The target is a bacterial DUF433 domain-containing protein.

Target sequence: MMKPEQVINQDPEIHGGTPVFTGTRVPVKSLIDHLKAGDSLDYFLEGFPSVSREQAIAFLEIALMTTIGSHPWSDRDSKQHARTT

Starting minibinder sequence: PPERITRIKDGDRTFELSDEALDGIADFIEMFDRTGSMADFYYAFNVWQEFDAGDRDAARRGLRIYKRRATGDPAAAARAAEAVMRILQ

Folding the sequences together gives this model.
Amino acid sequence: MMKPEQVINQDPEIHGGTPVFTGTRVPVKSLIDHLKAGDSLDYFLEGFPSVSREQAIAFLEIALMTTIGSHPWSDRDSKQHARTT
Amino acid sequence: PPERITRIKDGDRTFELSDEALDGIADFIEMFDRTGSMADFYYAFNVWQEFDAGDRDAARRGLRIYKRRATGDPAAAARAAEAVMRILQ
């Protein structure tokens, strides 16, 4: 059973309080920056082995649920929000 | 360049991340940076945990609480809660 403090945390002594994956000094934003650059999740995890796949997936699911109005496992909602120019 | 969908596989699940979704997640992270508060993450985590466990009634209750109590971006929280409620039927 995973708890919220096992996913991400803020510690003023770590990058001035920037959210990091718990147990690491890896900023959560680094995952997003890698994905926006076209890197896969597997490639990110290979470069930052202290971050567990479970942490990364949990964060992505929680963030998607709370910020864009679609659940990641809903094909209909995901297709409705497919990119438009 | 062509528009892109980032696909992420987790066991037998796959979800798609548009550039718009990634921008939304970046905004979500920036909110924690700006406010210094993890409160919205903890509420969202509780909802996610109930939904992931398949307890639809608990997830619905958590979404209503999250929607009322979200402090970082209440409009985004409301949209997310409504989308999950449609999935839960």

Nothing here is measured experimentally: all structures and binding effects are computational predictions.

## R13P/F45M

We begin with two mutations in the starting binder. R13, on strand 2, forms a salt bridge with target E61 and rests against W73. The binder's F45, on helix 2, sits among target M2, K3, P4, V7 and I62.

Predicted binding is greatly reduced. The mutant cannot be placed reliably, so we have no new contacts to inspect. Proline may disrupt the strand as well as removing the charge, and methionine may fill the ring's space poorly, but we cannot separate the effects.

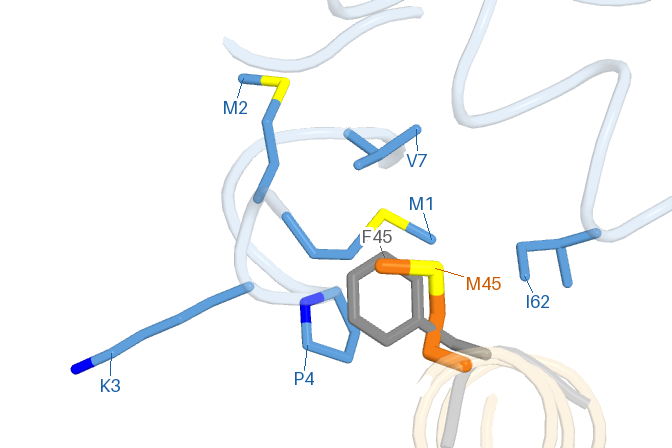
F45M near target M2, P4, V7 and I62, with the old side chain in gray, the new one in orange and target residues in blue. Here and below, any dashes link polar atoms that lie close in one sampled model; the text goes by what most predictions agree on, which may be fewer bonds.

## L17K

Back on the starting design, we turn to binder L17, a strand 2 residue lying against target L64. Lysine here is computed to be unfavorable. The binding arrangement becomes uncertain, though a plausible cost is putting a charge where two hydrophobic side chains meet.

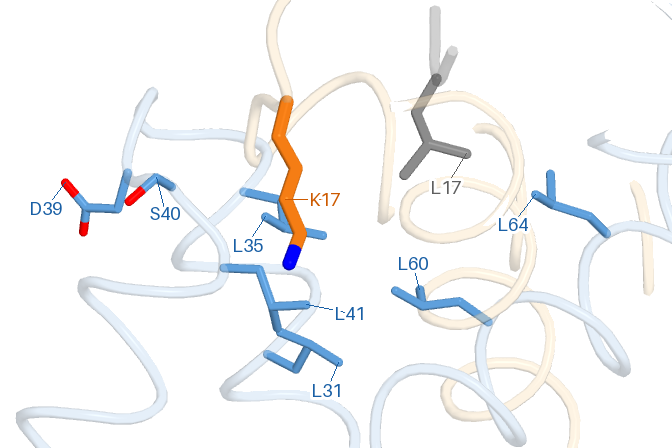
L17K overlaid on the earlier pose, with target L35, L41, L60 and L64.

## Q49Y

The binder's Q49, on helix 2, only grazes target M1 and M2. With tyrosine in its place, predicted binding is reduced, and no dependable complex emerges. The ring might crowd the target's N-terminus, but such light original contacts explain little.

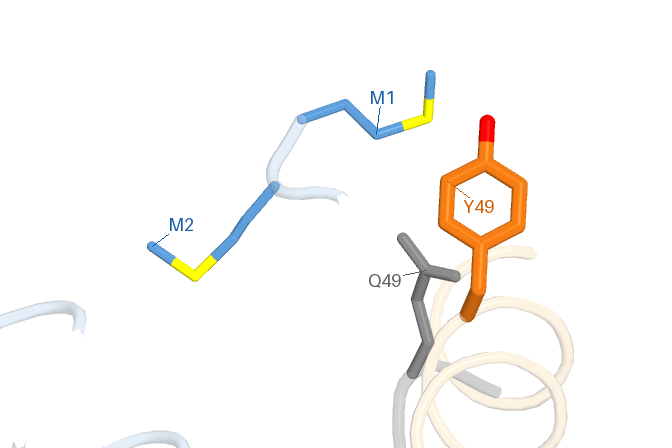
Q49Y overlaid on the earlier pose, beside target M1 and M2.

## I25M/D33L

Both of these mutations fall on the binder's helix 1. I25 nestles among target I32, F59, A63 and L64, while D33 just brushes target Q10, G17, T18 and P19.

The pair is computed to be unfavorable, and its contacts cannot be assigned with confidence. Flexible methionine may fit the hydrophobic patch less well than branched isoleucine, although the leucine could also contribute.

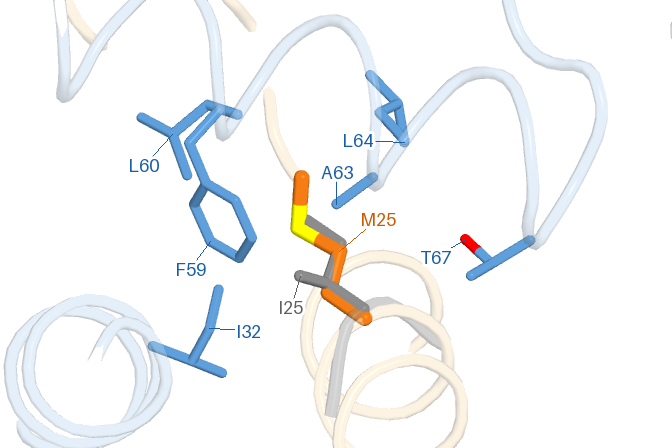
I25M among target I32, F59, A63 and L64.

## F41Y/F45D

Now consider two neighboring rings on the binder's helix 2. F41 touches target V7, I8, F59 and I62, and F45 covers the adjoining target surface around P4.

Changing them to tyrosine and aspartate reduces predicted binding. There is no trustworthy pose, but both mutations bring polar groups to a largely hydrophobic surface, where shedding water is probably costly. Either could be responsible.

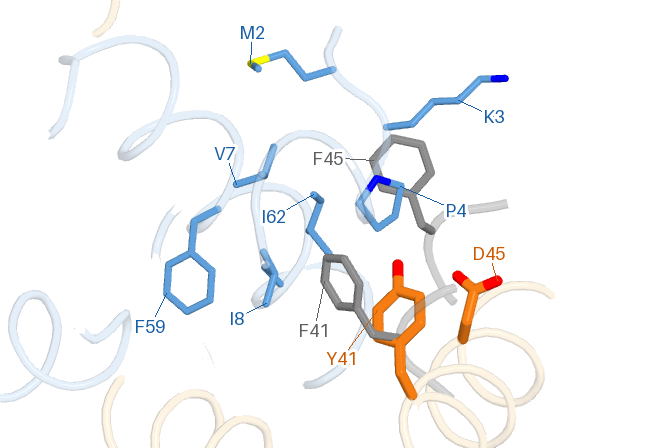
F41Y/F45D with target P4, V7, I8, F59 and I62.

## E3D

This mutation shortens E3, a binder loop residue with no persistent target contact. Predicted binding is essentially unchanged. Aspartate likewise finds no partner and keeps the same charge, which probably explains the result. Binder R13 and F15 lose contact with target W73 at no apparent cost.

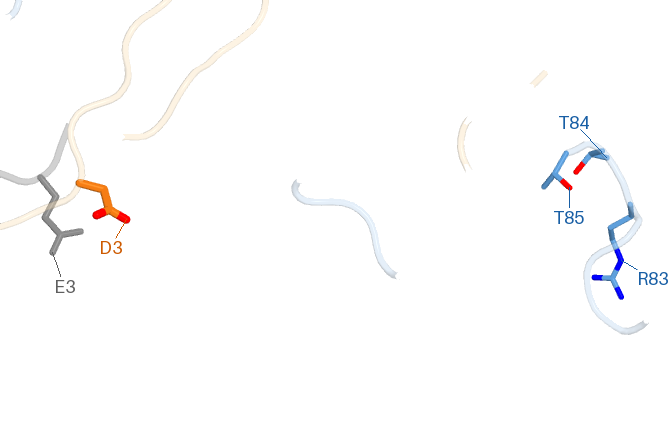
E3D with target R83, T84 and T85.

## Y66H

On the binder's helix 3, Y66 makes glancing contact with target T66. Histidine is computed to be about neutral, so the starting design remains the best design so far. The smaller ring has no regular contact with the target, suggesting that the tyrosine's light touch contributes little.

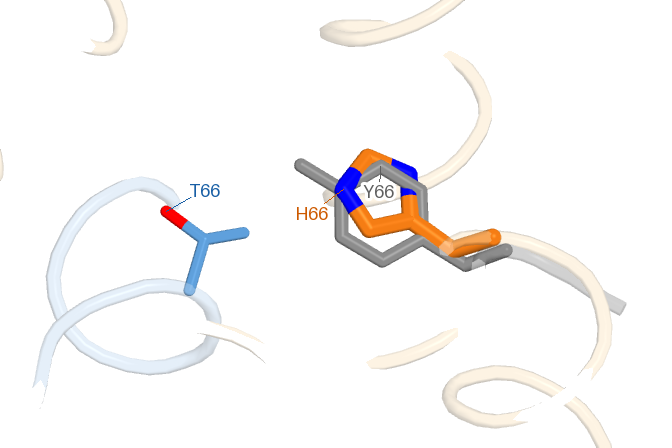
Y66H near target T66, with the earlier binder overlaid on the new pose.

## A70Q

One turn along the same helix, binder A70 has no lasting contact with the target. With glutamine here, predicted binding is greatly improved, and this mutant becomes the best design so far.

The longer side chain reaches target S70, and the binder shifts its position. Binder D33 gains a hydrogen bond to target T18, and binder I8 meets target L60. In exchange, contacts with target W73 are lost, and binder D10 approaches the like charge of target E61. The benefit may come from this overall reseating as much as from glutamine's own contact.

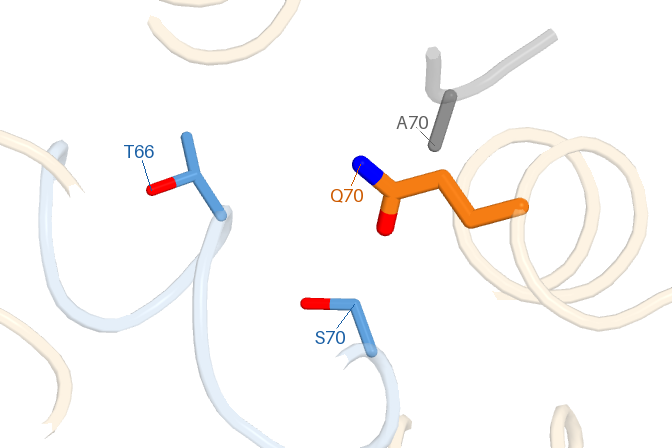
A70Q near target T66 and S70, with the earlier binder overlaid on the new pose.

## F32M

With A70Q in place, we look at binder F32 on helix 1. Its ring lies against target I8 and P19, and its backbone hydrogen-bonds to target Q10. Methionine is computed to be favorable and is carried forward.

M32 keeps all those contacts. Nearby, binder M38 gains contact with target N9 and Q10, and binder F41 with target F59. A slimmer, more flexible side chain may let its neighbors settle closer.

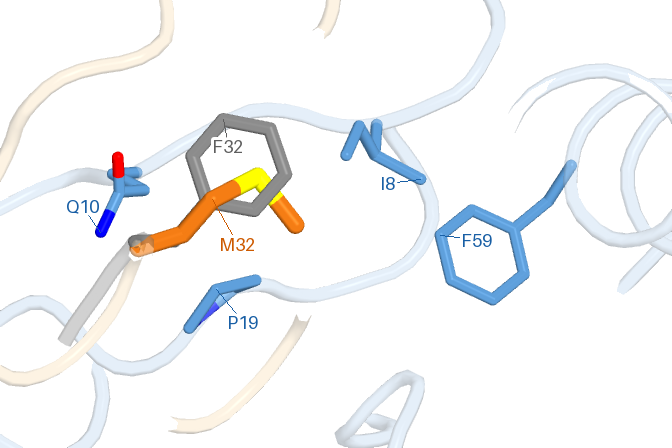
F32M among target I8, Q10, P19 and F59.

## I25W

We return to binder I25, still surrounded by target I32, F59, A63 and L64, and this time it alone changes, to tryptophan. Predicted binding is sharply reduced.

The ring keeps most of those partners but loses target L64, and the binder moves. Binder F28 comes away from target A63 and T66, and binder I29 from target K29. Tryptophan is probably too bulky for helix 1 to sit snugly. The earlier methionine mutant is also consistent with a preference for isoleucine's shape.

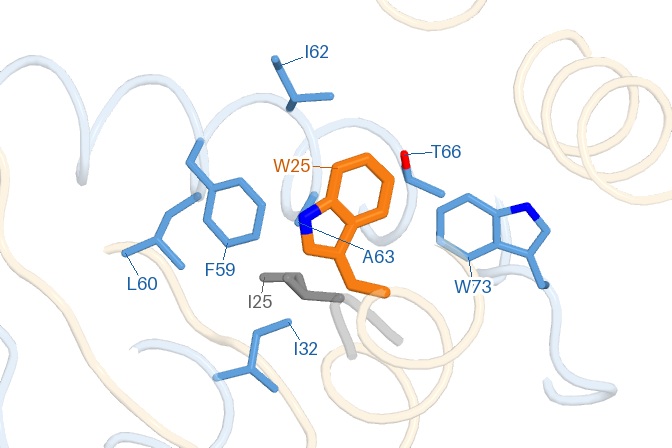
I25W with target I32, F59, A63 and T66.

## D23L

Binder D23, on helix 1, forms a salt bridge with target K36. What happens when leucine removes the charge? Predicted binding is about unchanged, and the mutation is not kept.

Leucine only skims that lysine, while binder F51 picks up target M65. The salt bridge may be worth little overall, as is common when water competes for both charges.

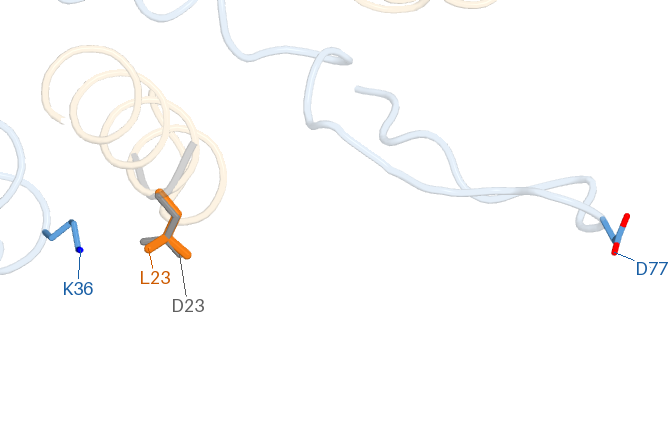
D23L with target K36 and D77.

## A80P

Here proline replaces binder A80, which sits on helix 4 against target G69. The mutation is computed to be unfavorable.

Proline does not maintain that contact, and there are losses farther away: binder W48 gives up target A58 and its hydrogen bond to target E61, and binder F28 leaves target A63. Proline lacks the amide hydrogen used in helical bonding, so it may distort helix 4 and disturb the neighboring helices.

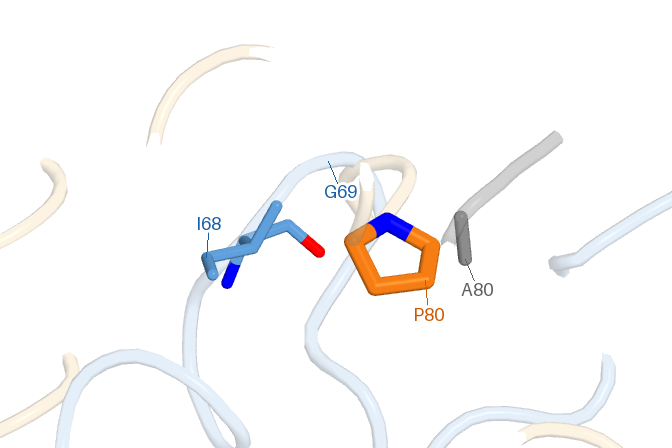
A80P beside target I68 and G69.

## F15L/A44L

This mutant places leucine at two binder positions. F15, on strand 2, touches target L60 and E61, while A44, on helix 2, scarcely reaches target I62, M65 and T66. Predicted binding is improved, and both mutations join A70Q/F32M in the best design so far.

L15 keeps the ring's partners and adds target L64, and L44 settles against target M65, although binder I8 loses target L60. Better hydrophobic fit is a reasonable explanation, but we cannot credit either leucine alone.

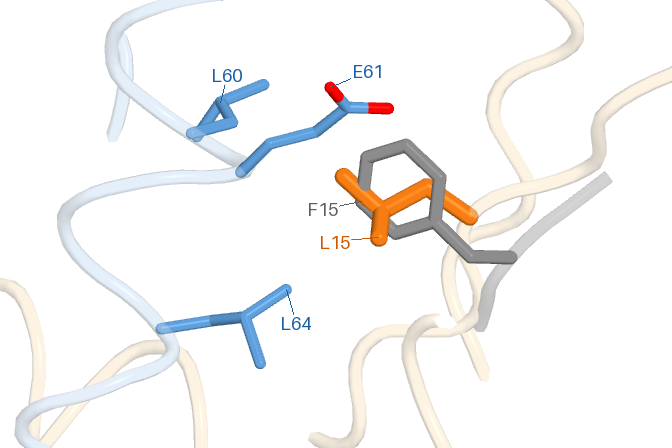
F15L near target L60, E61 and L64, with the earlier binder overlaid on the new pose.

## L22V/D33Y

On the binder's helix 1, L22 contacts target I32, L35 and K36. Binder D33 now lies against target T18 and P19, hydrogen-bonding to the threonine. Valine and tyrosine together are computed to be roughly neutral, and neither is retained.

V22 holds only target K36. Y33 loses the hydrogen bond but lies along target G17 and T18, and binder I29 gains target I32. These gains and losses may offset each other.

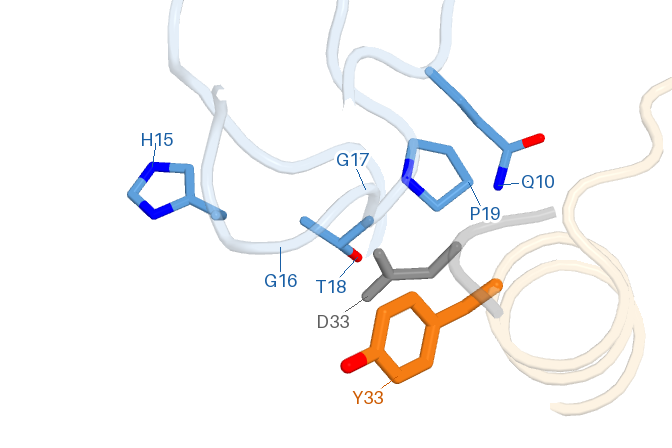
D33Y beside target Q10 and the stretch from H15 to P19.

## Y42D

Binder Y42, on helix 2, leans on target P4. Swapping it for aspartate leaves predicted binding much the same, so tyrosine stays. Aspartate still touches that proline, and binder F45 gains target M2. This contact apparently does not require an aromatic ring.

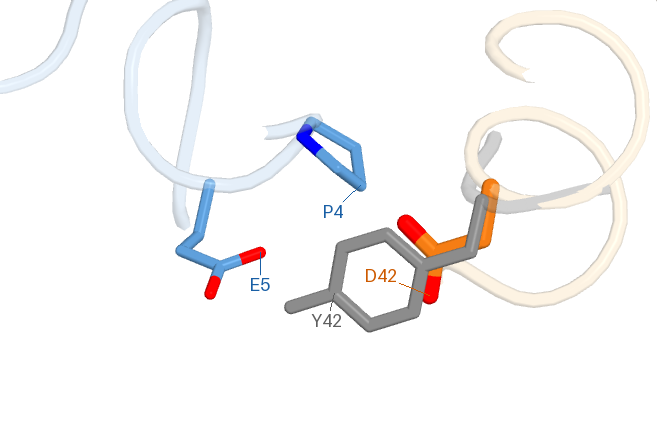
Y42D next to target P4 and E5.

## L22Y

Now binder L22, in contact with target I32, L35 and K36, grows to tyrosine. This is computed to be unfavorable.

The ring keeps the same partners, but the binder is displaced. Target K36 loses both its backbone hydrogen bond from binder R4 and its salt bridge with binder D23. Binder I5 makes new contacts with target L35 and G38, apparently without compensating. The likely problem is accommodating the extra bulk.

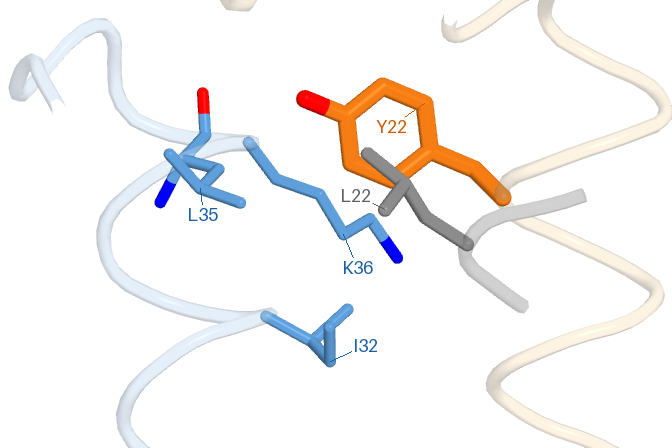
L22Y near target I32, L35 and K36, with the earlier binder overlaid on the new pose.

## I8V

On strand 1, the binder's I8 touches target L35, L41 and I57. Trimming it to valine leaves predicted binding effectively unchanged, and isoleucine is retained. Valine keeps target L35 and L41 and trades I57 for L60, so this patch seems to accept either branched side chain.

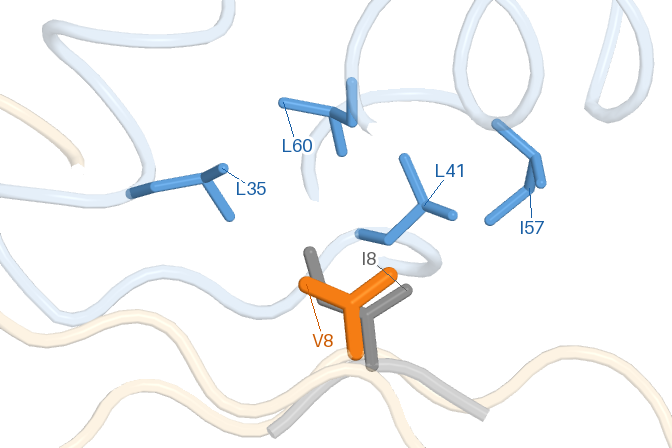
I8V among target L35, L41, I57 and L60, with the earlier binder overlaid on the new pose.

## I5Y

On the same strand, binder I5 has no consistent partner on the target. Tyrosine is computed to be about neutral and is not carried forward. It also stays unengaged, which is probably why the added size matters so little.

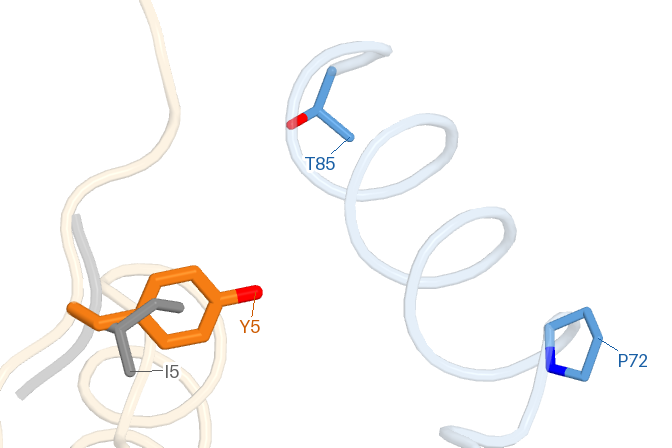
I5Y with target P72 and T85.

## L22I/D23F

These mutations alter adjacent residues on the binder's helix 1. L22 lies against target I32, L35 and K36, and D23 pairs with that same lysine. Predicted binding is about unchanged, so the best design so far stands.

I22 preserves leucine's contacts, and F23 replaces the salt bridge with a ring resting on target K36. Isoleucine's similar size, and the nonpolar stem that lysine offers a ring, may explain the tolerance.

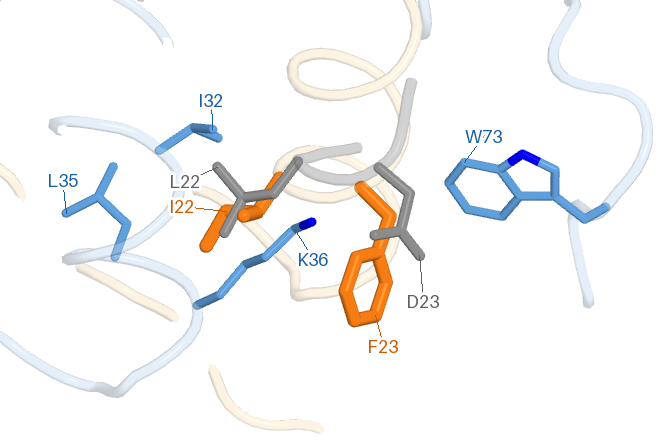
L22I/D23F with target I32, L35, K36 and W73.

## What this target wants from a binder

The best design overall carries F15L/F32M/A44L/A70Q. Its predicted binding is greatly improved over the start, and its interface is modelled with confidence.

Final sequence: PPERITRIKDGDRTLELSDEALDGIADFIEMMDRTGSMADFYYLFNVWQEFDAGDRDAARRGLRIYKRRQTGDPAAAARAAEAVMRILQ

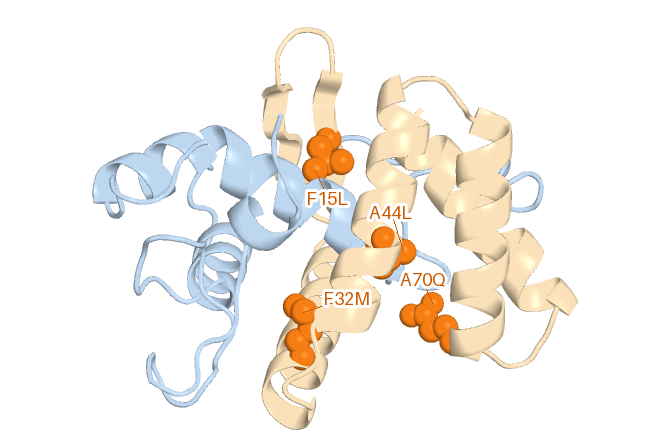
The whole final complex, with the target in pale blue, the binder in pale orange and the F15L/F32M/A44L/A70Q side chains as orange spheres.

The predictions favor a broad hydrophobic face with carefully sized side chains. On the binder's helix 1, that means isoleucine at 25 against target I32, F59, A63 and L64, a modest aliphatic residue at 22, and methionine over phenylalanine at 32. On the strands, they favor hydrophobic residues at 8, 15 and 17, covering target L35, L41, L60 and L64.

On helix 2, the favored design keeps F41, F45 and W48 around target I62 and adds L44 against target M65. Remember that positions 15, 41, 44 and 45 change only in pairs, and that the case for W48 rests on its contacts. The predictions also strongly favor glutamine over alanine at binder position 70, which in the final complex hydrogen-bonds to the backbone of target T66.

Binder positions 3, 5, 23, 42 and 66 appear tolerant of the substitutions tried. What the predictions disfavor is a large ring at 22 or 25, tyrosine at 49, lysine at 17, polar groups at 41 and 45 together, and proline in helix 4 or possibly strand 2.